# Minibinder mutants against a Streptomyces pyridoxamine 5'-phosphate oxidase family protein

Target sequence: MPSGDQLQDERLAFELLGRTDYGRVATSMRALPFLAAARHVVVDGRILLRMHKGYGYHEACIGSVVAYGADNLSAETARTGQWTVQFVGLCEAIEPTTAELELFGPGPHYVDGELYDPVYMRIEPQLATVHTLYGGRQRQLQRTF

Starting binder sequence: NEDEPLTDEQFPIALAHLKSMAAFIAEVEGKMDPKVYAKLVENYDRDLAIYLRQKAQALRANQ

Every structure and outcome here reflects a computational model's view of the interface, not a laboratory measurement.

## The binder's opening loop and first helix

What happens with E4I, which replaces a binder loop glutamate lying against the target's R30?

Prediction: Binding is expected to stay about the same. I4 keeps that contact and adds a backbone hydrogen bond to R30, with no evident benefit. The starting design remains the baseline, the best design so far and the parent of the next mutant.

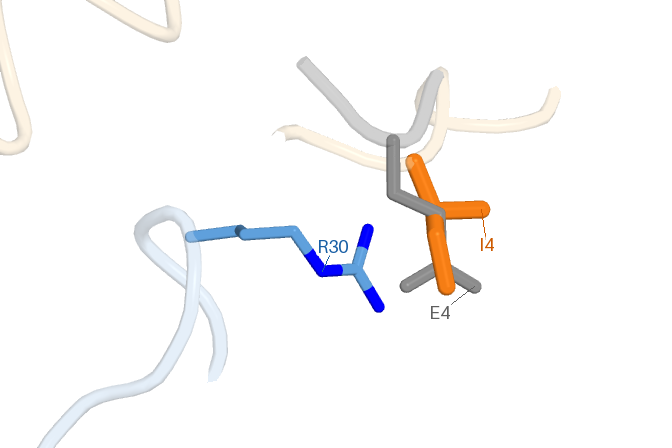
E4I beside target R30, with the old side chain in gray, the new one in orange and target residues in blue. Each close-up shows one of several predicted models, with close polar atoms joined by dashes; the text counts only contacts that most of the models share.

In the first helix, H17 hydrogen-bonds to target S28 and rests against L32 and P33. How does H17E fare?

Prediction: The replacement is predicted to weaken binding and is dropped. E17 touches target A31 and P33 but loses S28 and L32, probably leaving a charge poorly compensated in nonpolar surroundings.

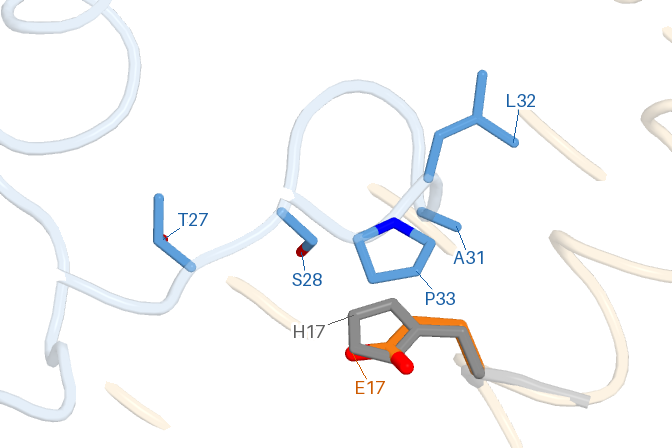
H17E with target S28, A31, L32 and P33.

What does Q10D do, at a first-helix position that touches target L32?

Prediction: It is expected to enhance affinity, and this mutant becomes the baseline. D10 still touches L32, while binder L18 loses contact with target A31. These contacts do not explain the gain.

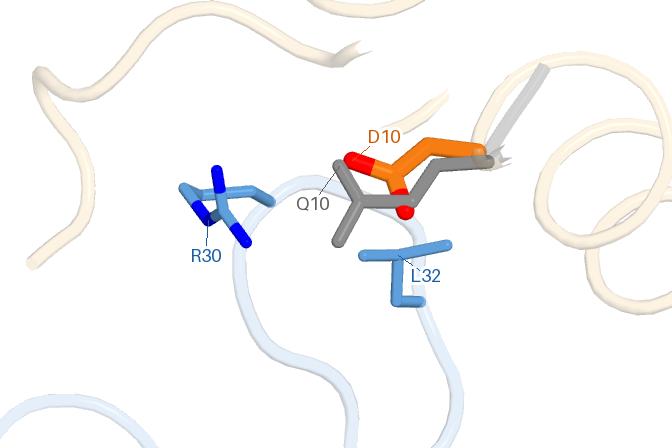
Q10D near target R30 and L32.

Binder L6, in the opening loop, also leans on target L32. What follows from L6Y?

Prediction: Tyrosine is predicted to strengthen binding and joins D10 in the baseline. Y6 retains L32, lies against target R30 and hydrogen-bonds to the R30 backbone. A ring tipped with a hydroxyl seems to suit a site offering both nonpolar surface and an exposed backbone group.

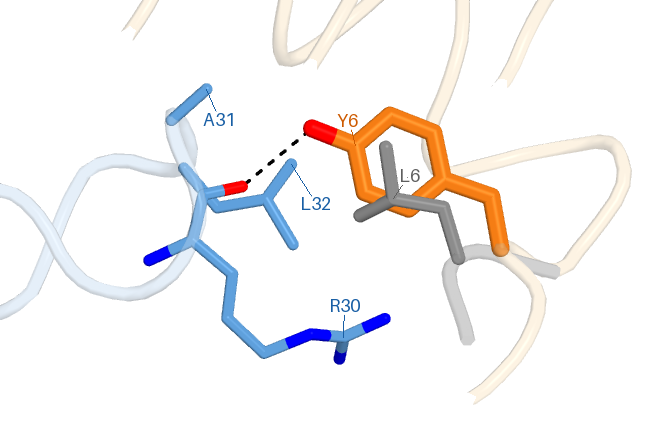
L6Y with target R30, A31 and L32.

E4 now makes a backbone hydrogen bond to target R30. What does E4I do in this setting?

Prediction: Computed affinity hardly moves, so E4 stays. I4 keeps the bond and adds packing against R30, while binder K39 loses contact with target V65.

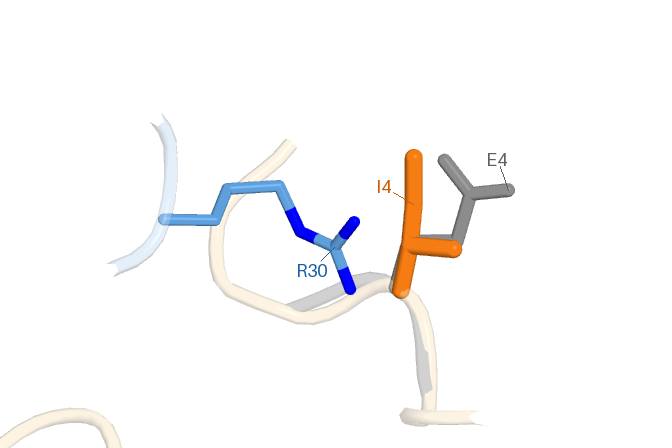
E4I in the Y6-containing binder, beside target R30.

I13 sits in the first helix against target L32 and P33. What if I13V shortens it by one carbon?

Prediction: The replacement is computed to be neutral and is not adopted. V13 reaches both residues, suggesting that the extra carbon contributes little.

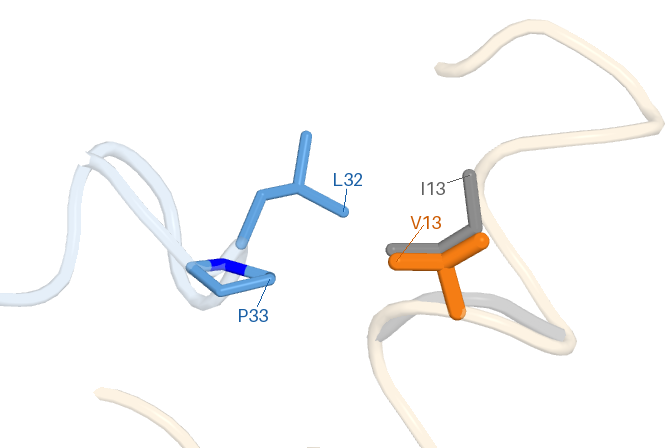
I13V next to target L32 and P33.

What about E4S, which puts a small polar side chain where the binder's backbone bonds to target R30?

Prediction: No real change in affinity is expected, and the baseline stands. S4 makes the same bond. Because it comes from the main chain, glutamate, isoleucine and serine can plausibly serve equally well.

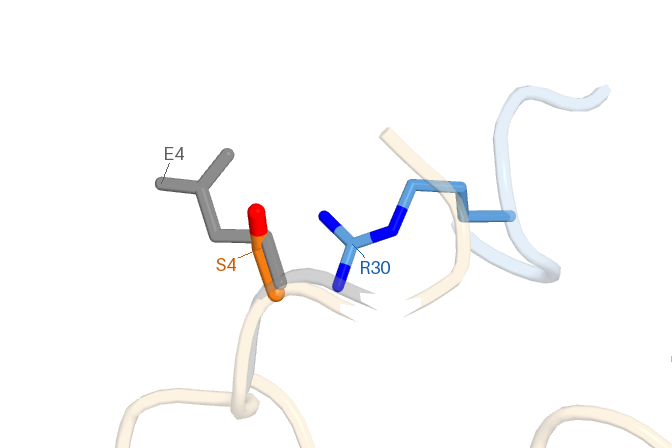
E4S alongside target R30.

## The second helix near target V65

Binder K39 contacts V65 on a target strand. What is the effect of K39R, which keeps the positive charge?

Prediction: Modelled binding is much as before, and K39 is retained. R39 keeps V65, reaches target L90 and hydrogen-bonds to the backbone of G63. The new bond may only repay the cost of taking polar groups out of water.

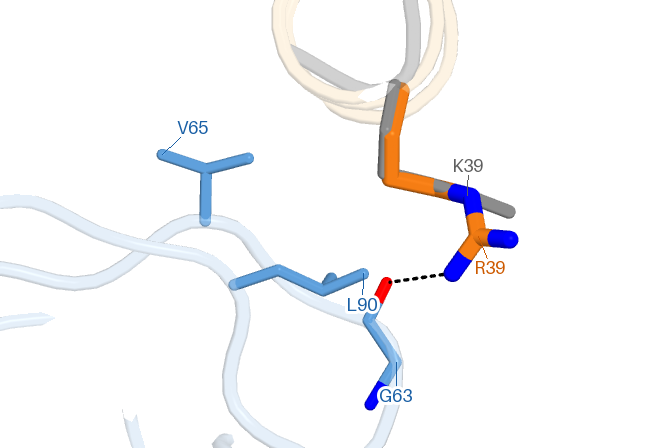
K39R with target G63, V65 and L90.

And K39Q, which removes the charge from this neighbor of target V65?

Prediction: This too is computed to be neutral and is set aside. Q39 touches V65 and bonds to the target's G63 backbone, while binder N43 loses its bond to the V65 backbone. A positive charge appears unnecessary here.

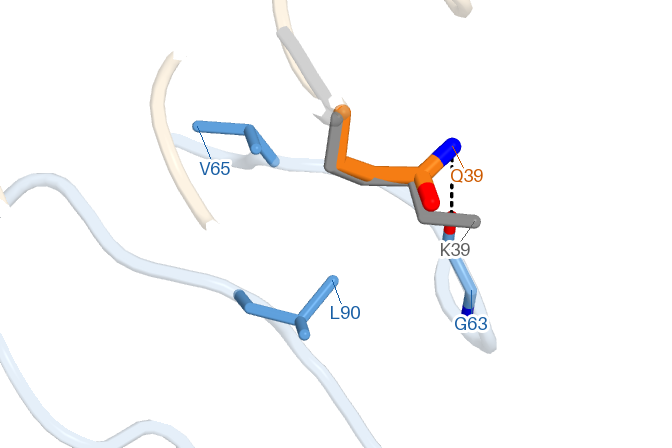
K39Q with target G63, V65 and L90.

## The binder's loops

Y6 lies against target R30 and L32 and bonds to the R30 backbone. How does the Y6E mutant compare?

Prediction: It is expected to reduce affinity sharply, so Y6 stays. The mutant cannot be placed reliably on the target, leaving its contacts unknown. Since leucine is tolerated and tyrosine preferred, the site probably needs nonpolar bulk, which glutamate lacks despite its opposite charge to R30.

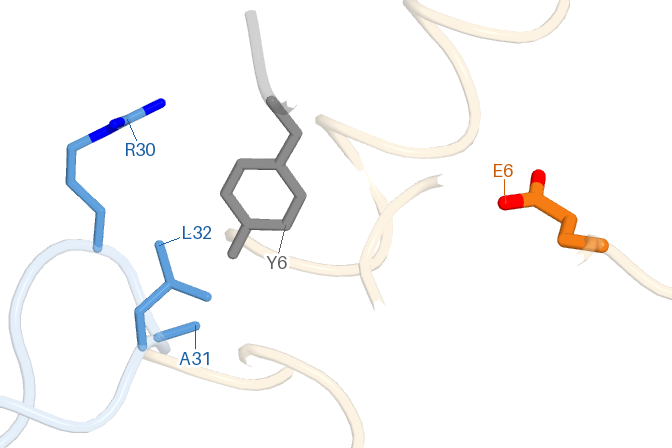
Y6E laid onto the baseline's pose, with target R30, A31 and L32.

M32, in the loop between the helices, nestles against target Q126 and L127. What comes of M32Q?

Prediction: The replacement is predicted to impair binding severely and is discarded. Q32 only grazes those residues. Binder V28 also loses L127 and binder D33 loses its backbone bond to Q126, although E4 gains contact with target R30. Methionine's flexible, nonpolar chain likely anchors this loop in a way that a similarly sized amide cannot.

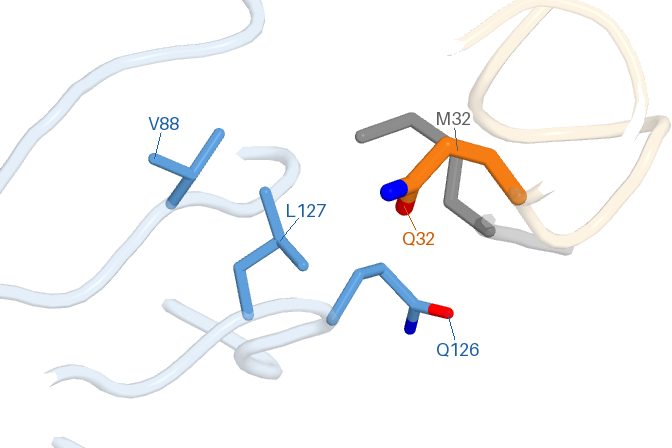
M32Q with target V88, Q126 and L127.

## The faces of the two helices

What happens when H17L puts a nonpolar residue in place of the histidine that bonds to target S28 and touches L32 and P33?

Prediction: Affinity is expected to be similar, and H17 remains. L17 gives up the bond but covers target A31, L32 and P33. Elsewhere, binder E4 gains contact with target R30 and binder R46 bonds to target S64, while binder V28 and K39 part from target L127 and V65, respectively. Nonpolar contact may make up for the missing bond.

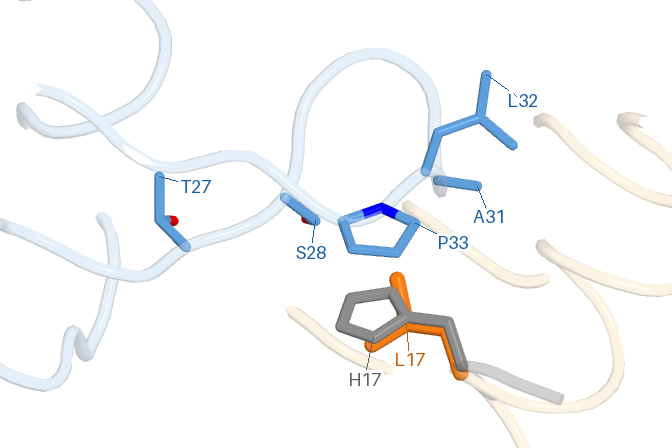
H17L with target S28, A31, L32 and P33.

And if H17Y places a larger ring by the same target residues, S28, L32 and P33?

Prediction: Predicted binding is again about level, leaving the baseline as it is. Y17 bonds to target S28 and touches S28, A31 and P33. With histidine, leucine and tyrosine all accepted, glutamate's charge looks a likelier cause of its setback than the lost bond alone.

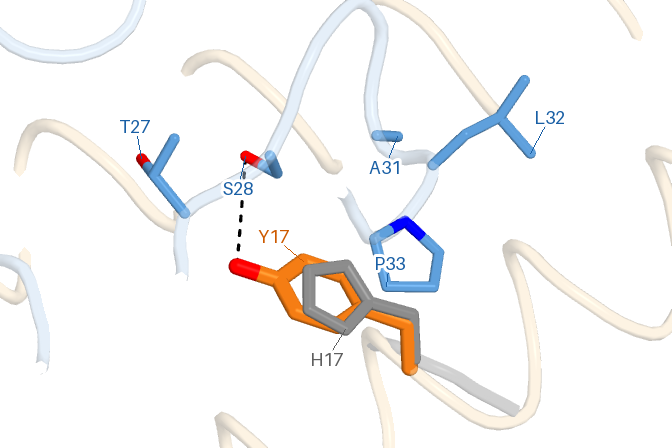
H17Y with target S28, A31, L32 and P33.

L40, in the second helix, rests on target V65. What does L40Y bring?

Prediction: It is computed to be favorable and enters the baseline. Y40 has the same partner, V65, so the contacts offer no clear explanation. The broader ring may cover the valine more fully.

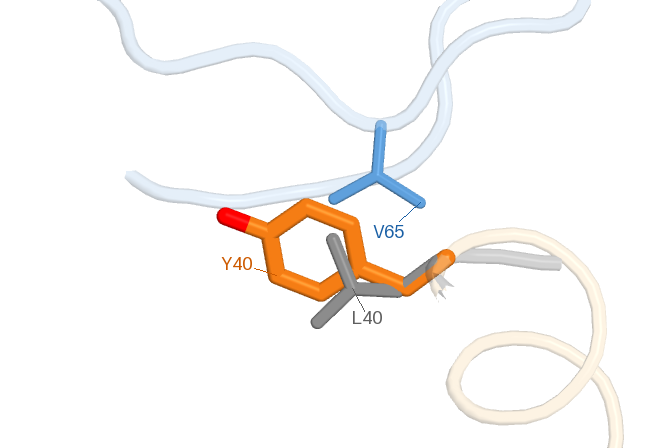
L40Y beside target V65.

I13 touches target L32 and P33. How does I13L, which moves the side chain's branch point, affect the design?

Prediction: Leucine is predicted to weaken binding, and I13 is kept. L13 scarcely reaches either residue, and binder Y6 loses L32, though binder A14 now meets it. Since valine is tolerated, branching next to the backbone seems to matter more than size.

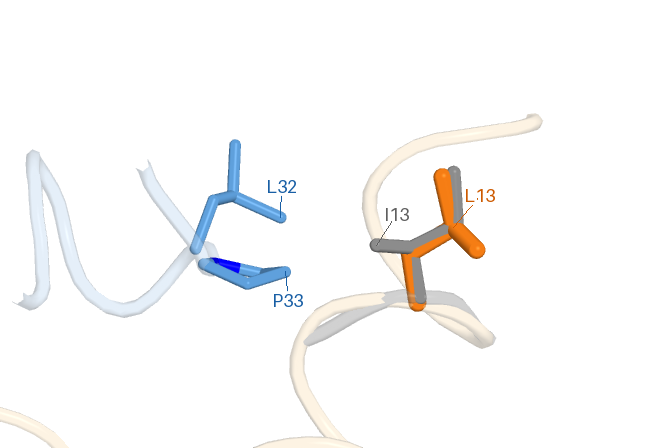
I13L next to target L32 and P33.

In the second helix, D47 hydrogen-bonds to target S28 and touches A31. What results from D47Y?

Prediction: The replacement is computed to be unfavorable and is not carried forward. Y47 lies against S28 and A31 and bonds to target S64 instead of S28. The short carboxylate's bond to S28 is probably worth more than what the ring adds.

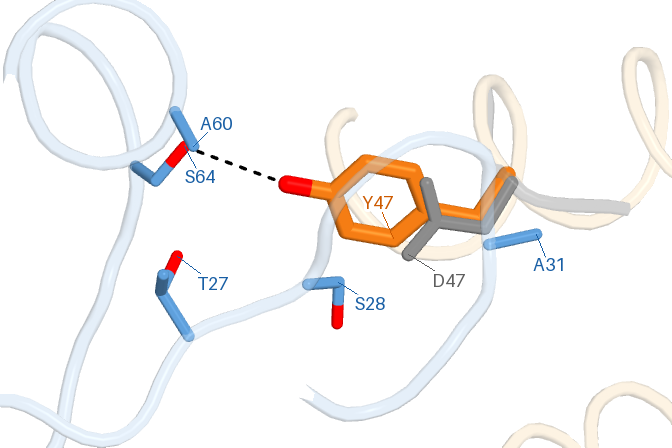
D47Y with target S28, A31, A60 and S64.

## The whole interface

The best design carries Q10D, L6Y and L40Y, which together are predicted to improve binding greatly over the start. Its interface is modelled with confidence.

Final binder sequence: NEDEPYTDEDFPIALAHLKSMAAFIAEVEGKMDPKVYAKYVENYDRDLAIYLRQKAQALRANQ

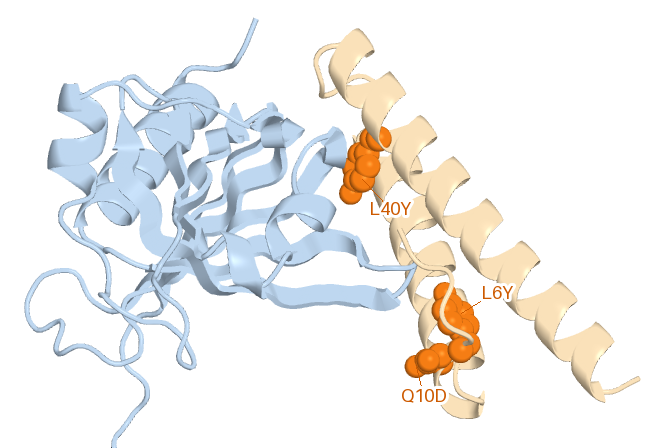
The final complex, with the target in pale blue, the binder in pale orange and the side chains of Y6, D10 and Y40 as orange spheres.

Around the target's R30 to P33 stretch, the predictions favor well-fitted nonpolar contact backed by hydrogen bonds. On the binder, that means tyrosine at 6, aspartate over glutamine at 10, isoleucine or valine at 13, and histidine, leucine or tyrosine at 17.

Along the target's strands, they favor methionine at binder position 32 against Q126 and L127, tyrosine at 40 over V65, and aspartate at 47 bonded to S28. Binder F24, V28 and N43 also contact these strands, but their preferences are untested. Positions 4 and 39 accept every replacement tried, and extra contacts there bring no predicted gain.

The predictions argue most strongly against glutamate at 6 and glutamine at 32, both polar residues at apparently nonpolar anchors. They also disfavor glutamate at 17, leucine at 13 and tyrosine at 47.